Side-chain swaps in a minibinder against a phage tail assembly protein

The target was a phage tail assembly protein, or possibly one domain of it, with this sequence: MSEVKNEAVEQAAVQAEESKMKLSKVYDFEGAKVSEIDFSGLENLTANDMIKANKVLNTSGNVTVLPETNLEYTLVIAASATDYPIEFYKQLAPRDAIKVKNRVTSFFFGEE

The starting binder was a 64-residue minibinder: MNEEEREEMKKELRKEKRALLRAIFMLQLITLEFPLGRGEFEEIERTKNFLFGMVMEIEEMLAQ

Modelled complex:
């Protein structure tokens, strides 16, 4: 039965694609064309990564209660988990920035 | 402890780490989404710091 072998190969390809998120357009960043982001690094987040992300937003002791602060928090986490710095994420069109927010959030609230 | 038992222990530690990081993420969202008093904010910050310490202990165990 070759179907089991083909399914295993297909499952591995689906899992590899699930770590990658496609962007709505091609971005130029530091001389490279970027059309997708590999989020496999989310699995490797550390306490130190999260401490740094929390500090970026805690500038004066009281954090403003605005929807864009949640967005910025998730972009900082994305920068910690990927090879792209926060400057890349801040240039994203709104729909792509929201995709990043949703992807990071689903990692924390999704199935293990 | 044999290799199989060591890998199973590490699997459980990774699950615990993931759960702790999820709790930290949720506590941070609370501080960002709700108007908190200074005492409430500080209590949440203390809780996050305790959880960070637990994550760091797990990270040390995984590195061994």
């Amino acid at each position: 039965m070759s179907e089991v072998k083909n399914e295993a190969v297909e499952q591995a390809a689906v899992q590899a694609e699930e770590s990658k998120m496609k962007l709505s357009k091609v971005y130029d960043f530091e001389g490279a064309k970027v059309s997708e982001i590999d989020f496999s690094g989310l699995e490797n987040l550390t306490a130190n990564d999260m401490i740094k992300a929390n500090k970026v937003l805690n500038t004066s002791g009281n954090v403003t209660v605005l929807p864009e602060t949640n967005l910025e928090y998730t972009l900082v986490i994305a920068a910690s988990a990927t090879d792209y710095p926060i400057e890349f994420y801040k240039q994203l069109a709104p729909r792509d920035a929201i995709k990043v927010k949703n992807r990071v959030t689903s990692f924390f609230f999704g199935e293990e | 402890m044999n290799e199989e038992e060591r890998e199973e222990m590490k699997k459980e530690l990774r699950k615990e780490k993931r759960a702790l990081l999820r709790a930290i993420f949720m506590l941070q969202l609370i501080t960002l989404e709700f108007p908190l008093g200074r005492g409430e904010f500080e209590e949440i910050e203390r809780t996050k710091n305790f959880l960070f310490g637990m994550v760091m202990e797990i990270e040390e165990m995984l590195a061994q």

The site on the target was mostly helical. It combined nonpolar and aromatic residues, including L45, A47, M50, I51, Y73 and F107 to F109, with polar ones such as E43, N54, N58, N70 and E112. The binder faced it with two helices joined by a loop. Nothing was measured in the laboratory: the structures and the effect of each variant were all computed. Each variant was made from the running best, and every swap refers to a binder residue.

The first variant combined R18K and E33S, both in helix 1, and predicted binding was improved. K18 kept the salt bridge to target E43 and the packing against target F107, but gave up the arginine's hydrogen bond to the F107 backbone and its contact with target E112. The smaller, neutral S33 still hydrogen-bonded to target N70. The contacts did not explain the gain. Both swaps were carried forward.

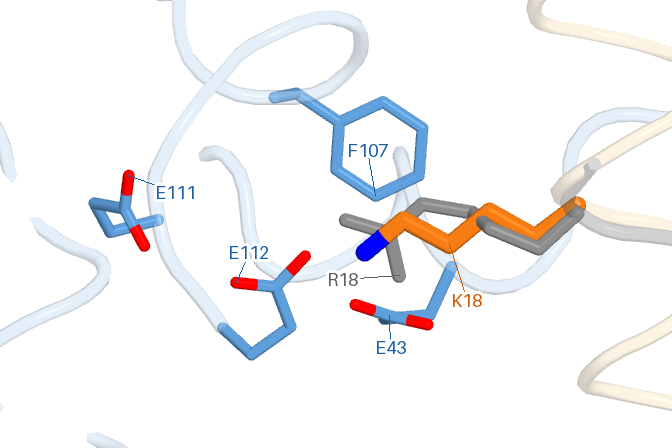
R18K is shown near target E43, F107 and E112, with the old side chain gray, the new one orange and target residues blue. Only one of the repeated predictions is pictured each time, with dashes for its possible hydrogen bonds; a bond that most other predictions lack is treated as absent in the text.

With I24P and P35R, predicted binding was essentially unchanged, and the running best stayed as it was. I24 in helix 1 had grazed target M50, N54 and Y73, whereas proline made no lasting contact. Loop position 35 brushed target V65 with either side chain, and binder L21 lost contact with target L45. Proline usually disturbs a helix, but the pair showed no net cost.

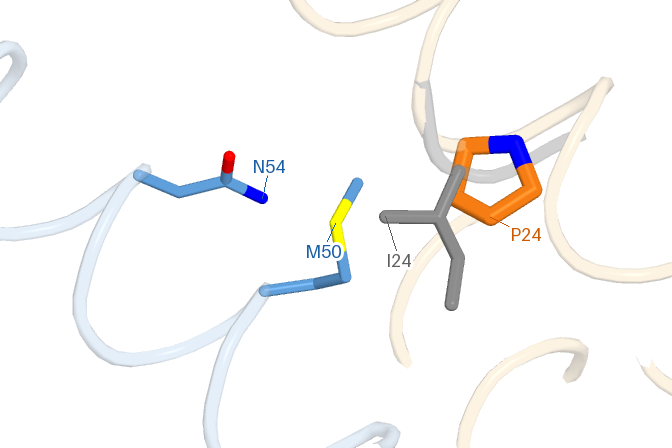
I24P is shown beside target M50 and N54.

T31V with F52L came out ahead in the prediction and became the running best. In helix 2, F52 had rested against target M50 and I51, while leucine met A47 and I51. Position 31 in helix 1 traded a faint contact with target V65 for one with V63. The smaller, more flexible leucine may have fitted this nonpolar patch better, although its effect was not isolated.

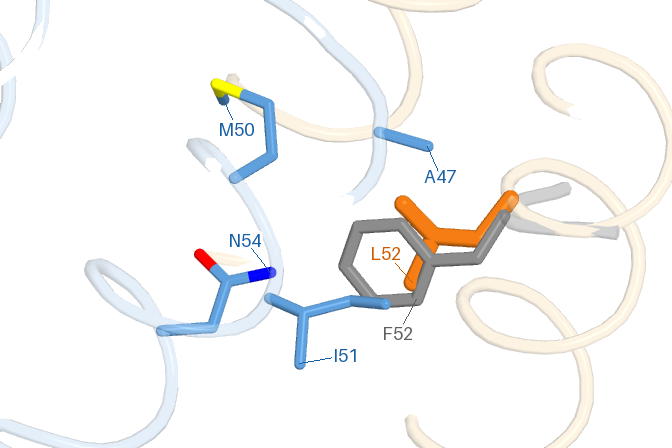
F52L is shown with target A47, M50, I51 and N54.

I24V with E59R was predicted to bind far more weakly and was not kept. E59 in helix 2 had lain against target T46 and hydrogen-bonded to the backbone of A47; arginine only grazed T46. Binder K17 also lost its hydrogen bond to the target L45 backbone, while V24 settled against target M50. A carboxylate can accept a hydrogen bond from a backbone amide and an arginine side chain cannot, which plausibly contributed.

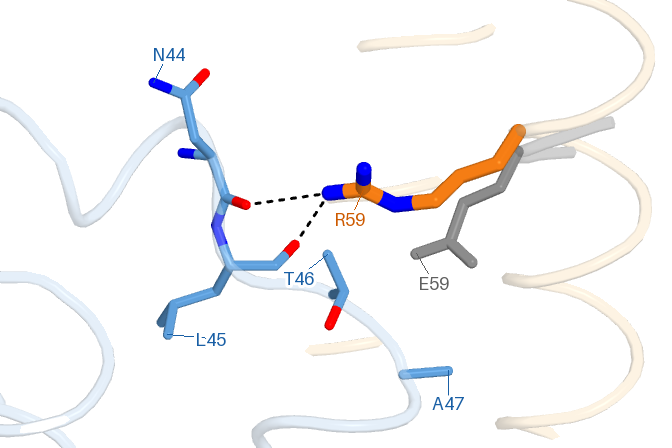
E59R is shown beside target N44, L45, T46 and A47.

Swapping in Q28Y and E45T greatly reduced predicted binding, and both were dropped. Y28 in helix 1 met target N54 and Y73, as glutamine had, and binder position 45 had no stable contact either way. However, binder F25, L29 and P35 lost their packing against target T74, Y73 and V65, respectively. The bulky tyrosine may have displaced its neighbours.

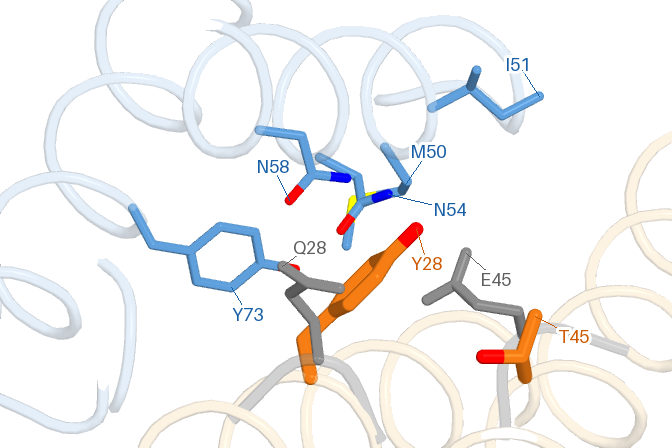
Q28Y and E45T are shown with target M50, I51, N54, N58 and Y73.

The variant carrying F25V and E59L fell far behind in the prediction and was set aside. F25 in helix 1 had nestled among target Y73, T74, I77, F108 and F109, and E59 had bonded to the target A47 backbone. The variant could not be placed reliably, so its contacts were unknown. Valine would fill less space and leucine cannot make that hydrogen bond, so either swap could have been costly.

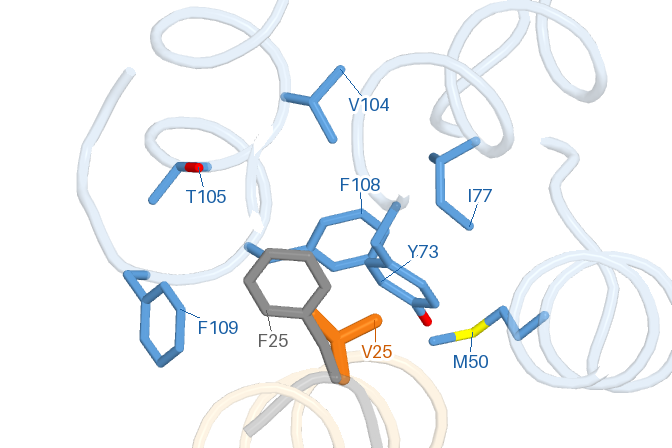
F25V is shown among target Y73, I77, F108 and F109.

Pairing I24V with N49D improved predicted binding, and both swaps joined the running best. V24 skimmed target M50 and N54, much as isoleucine had, and position 49 in helix 2 made no persistent contact before or after. The contacts left the gain unexplained. The result did suggest that E59R had driven the loss in the earlier I24V variant.

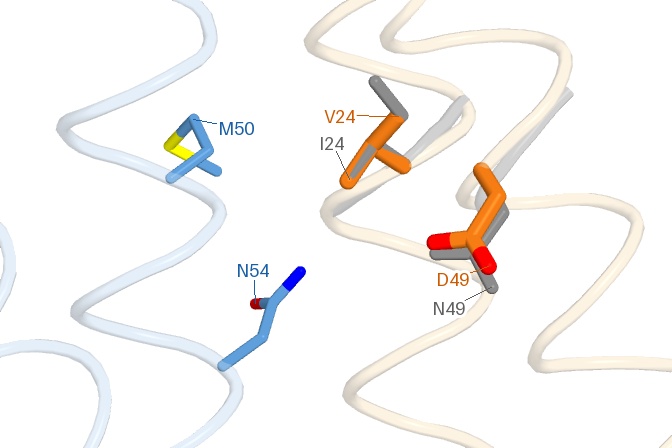
I24V and N49D are shown with target M50 and N54.

L29R with E59Q was predicted to impair binding and was not adopted. L29 in helix 1 had leaned on target Y73, whereas arginine made only glancing contacts with N70, Y73, T105 and F109. Q59 preserved the contact with target T46 and the bond to the A47 backbone. Binder Q28 lost a hydrogen bond to target N58, and L52 its contact with target I51. A charged residue may have suited this aromatic surface poorly, though Q59 could also have contributed.

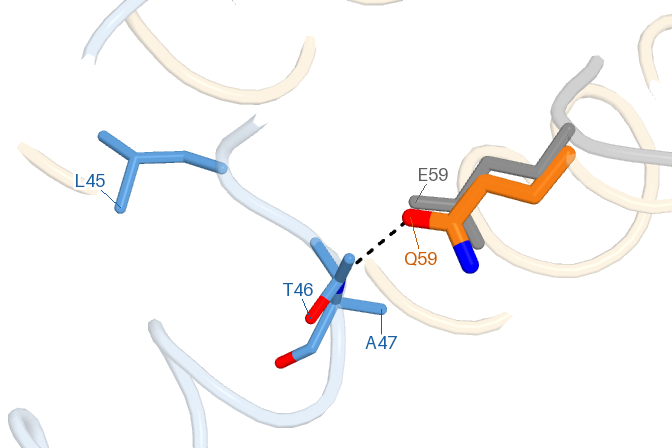
E59Q is shown next to target L45, T46 and A47.

L52F and M56D together sharply reduced predicted binding, so neither was retained. The restored F52 contacted target M50 as well as A47 and I51. One turn along helix 2, M56 had sat against target A47, which aspartate scarcely reached, and binder R22 lost contact with target F109. A short, charged side chain probably made a poor cover for the nonpolar alanine, and F52 may have added to the cost.

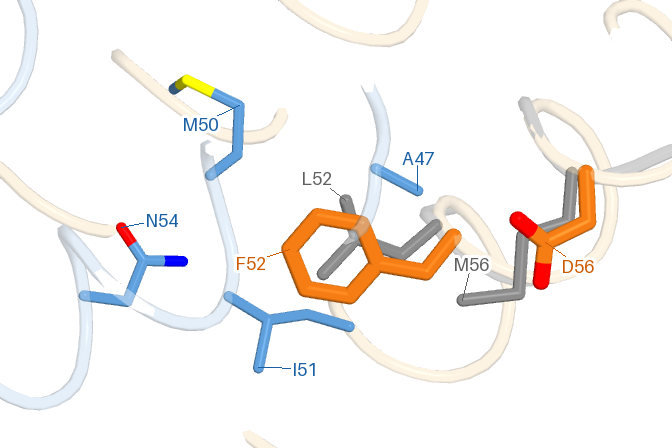
L52F and M56D are shown with target A47, M50, I51 and N54.

K18R with S33E came out behind in the prediction, leaving K18 and S33 in place. K18 had formed salt bridges with target E43 and E112; arginine kept the first but simply lay against E112. E33 retained the hydrogen bond to target N70 and added packing there, while binder L21 lost contact with target L45. This reversal agreed with the first variant, again without separating the two positions.

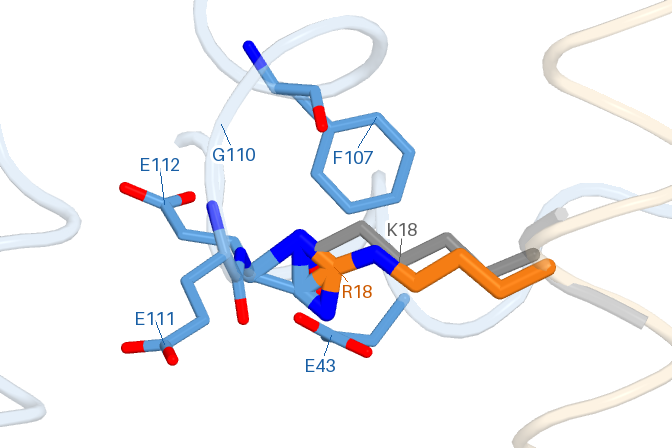
K18R is shown near target E43, F107, E111 and E112.

A variant with R22H and L29N, both in helix 1, was predicted to bind much more weakly and was discarded. H22 preserved the arginine's hydrogen bond to the target F108 backbone and its contacts with F108 and F109. N29 only brushed target N70 and Y73, and binder F25 lost contact with target F109. Loss of leucine's nonpolar packing against Y73 was a plausible cause, although histidine could not be cleared.

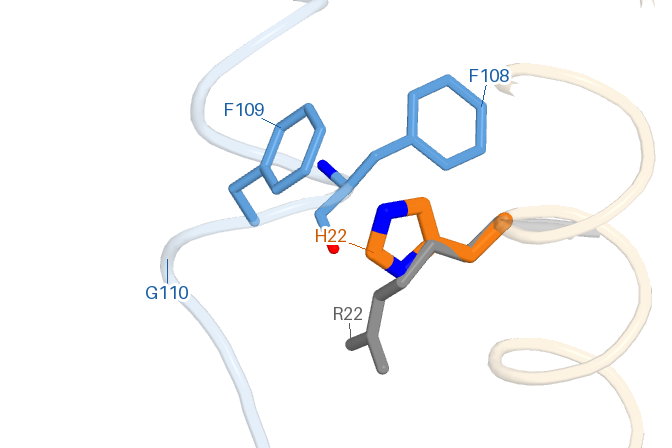
R22H is shown beside target F108, F109 and G110.

With L21V and F25S, predicted binding dropped steeply, and the running best stood. V21 in helix 1 kept contact with target L45 and added M50. S25 retained only target F108, losing Y73, T74, I77, T105 and F109. Binder R22 shifted its hydrogen bond from the target F108 backbone to that of F107, and Q28 lost its bond to target N58. Serine probably left the hydrophobic pocket underfilled, consistent with the F25V variant.

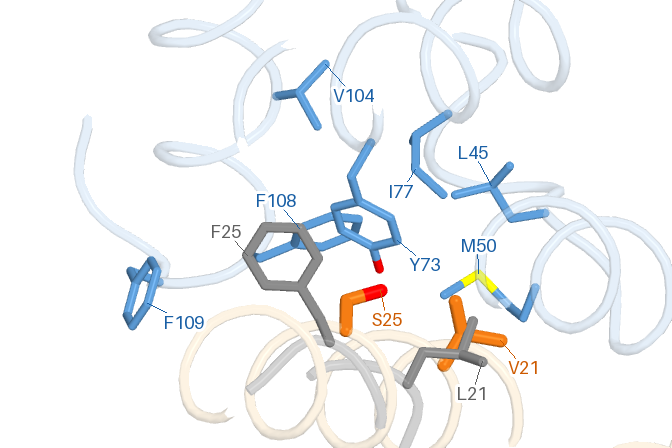
F25S and L21V are shown among target L45, M50, Y73, I77, F108 and F109.

L32F with L52I was predicted to impair binding severely and was not kept. F32 in helix 1 met the same target residues as leucine, namely L57, T69, N70 and Y73, but neighbouring S33 lost its hydrogen bond to N70. I52 held target I51 and lost A47. Both swaps preserved nonpolar character, so shape was the likely problem, whether the larger ring or the branch near the backbone.

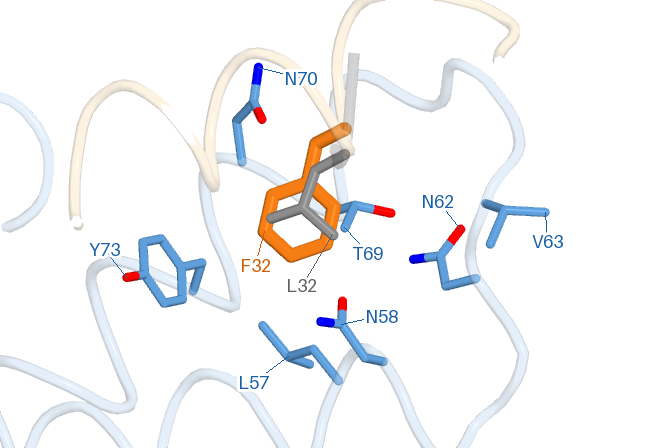
L32F is shown with target L57, T69, N70 and Y73.

L29V and P35Q reduced predicted binding, and neither was carried forward. V29 no longer rested on target Y73 and only grazed N70, while Q35 in the loop made firmer contact with target V65 than proline had. Valine was probably too short to reach the tyrosine ring, against which arginine and asparagine had also packed poorly.

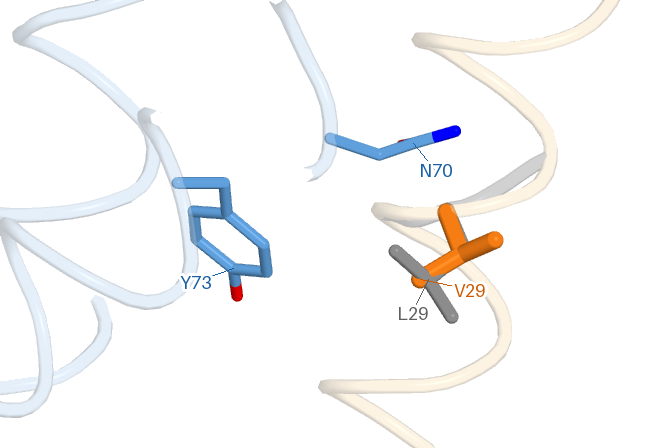
L29V is shown next to target N70 and Y73.

F41I with E59M, both in helix 2, came out far behind in the prediction and was dropped. I41 lost the phenylalanine's faint contact with target N58. M59 still lay against target T46 but made no hydrogen bond to the A47 backbone. This suggested that packing alone was insufficient at position 59, although the swap at 41 could also have affected the binder's own fold.

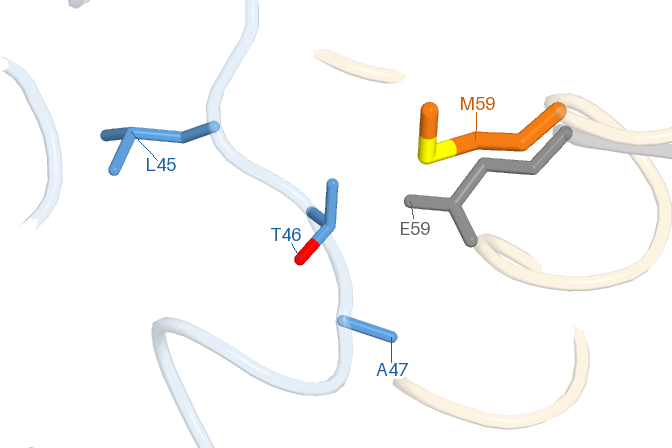
E59M is shown beside target L45, T46 and A47.

The combination of V31T and S33E was predicted to bind more weakly, so V31 and S33 remained. T31 lost the valine's light touch on target N58, and E33 again added packing to the hydrogen bond with target N70. Serine was on the favoured side of every comparison with glutamate at position 33, hinting that a small neutral residue suited it, though another swap was always involved.

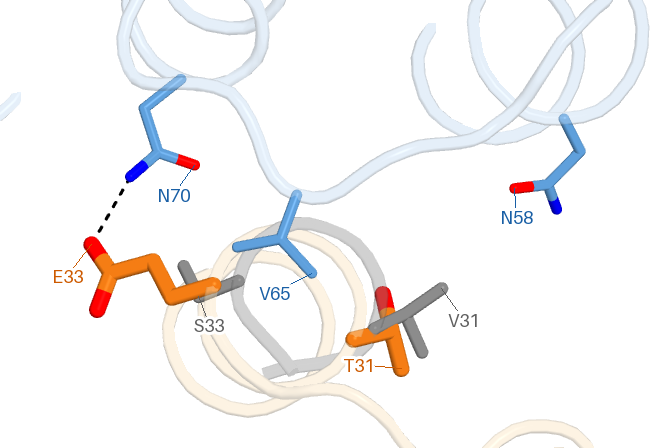
S33E and V31T are shown with target N58, V65 and N70.

Combining L32F with E59R greatly reduced predicted binding, and the variant was set aside. F32 kept target L57, T69 and Y73 but lost N70. R59 had no stable target contact, giving up T46 and A47, and binder K17 lost its bond to the target L45 backbone. That loss had accompanied E59R before, suggesting that E59 helped hold this target segment within reach of K17.

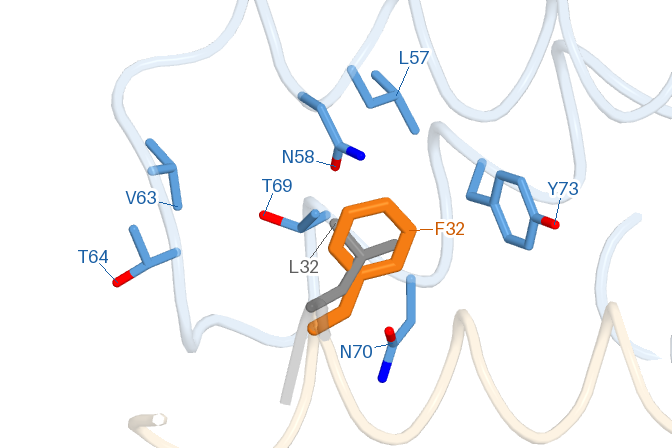
L32F is shown among target L57, V63, T69, N70 and Y73.

K17E with V31S was predicted to bind far more weakly and was not adopted. E17 in helix 1 merely skimmed target L45 and T46, without the lysine's hydrogen bond to the L45 backbone, and S31 lost the faint contact with target N58. Lysine can donate a hydrogen bond to a backbone carbonyl and glutamate cannot, which offered a likely explanation, though V31S may have shared in the loss.

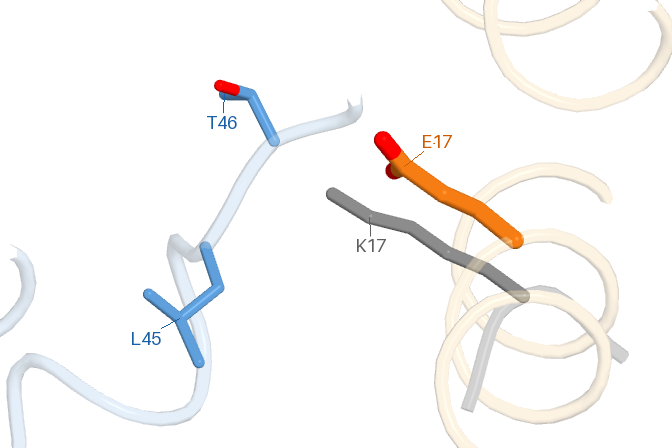
K17E is shown beside target L45 and T46.

The overall best design carried R18K, I24V, T31V, E33S, N49D and F52L. It came out far ahead of the start in the prediction, with a confidently modelled interface. Its sequence was: MNEEEREEMKKELRKEKKALLRAVFMLQLIVLSFPLGRGEFEEIERTKDFLLGMVMEIEEMLAQ

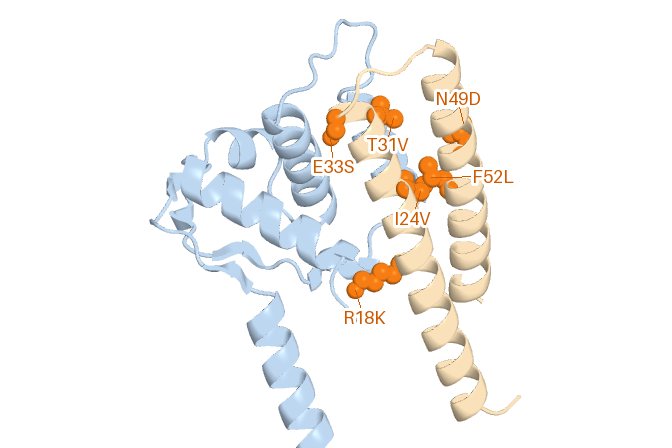
The final complex is shown with the target pale blue, the binder pale orange and the side chains that differ from the start as orange spheres.

For this target, the predictions favoured a nonpolar centre on binder helix 1: a large aromatic F25 in the pocket formed by target Y73, T74, I77, T105, F108 and F109, with L29 against target Y73 and L32 against target L57, T69, N70 and Y73. Binder L21 and M26 extended this surface to target L45 and F109. On helix 2, they favoured leucine at 52 against target A47 and I51, with nonpolar V55 and M56 also covering A47.

Around that centre, the predictions favoured polar side chains matched to the target backbone, with donors at binder 17 and 22 for target L45 and F108, and an acceptor, glutamate, at 59 for target A47. Binder K18 paired with target E43 and E112, Q28 bonded to target N58, and the small S33 to target N70. They argued against shrinking F25, placing short or polar residues at 29, adding rings at 28 or 32, putting acids at 17 or 56, and removing the acceptor at 59. Because all swaps came in pairs, these preferences for single positions remained inferences.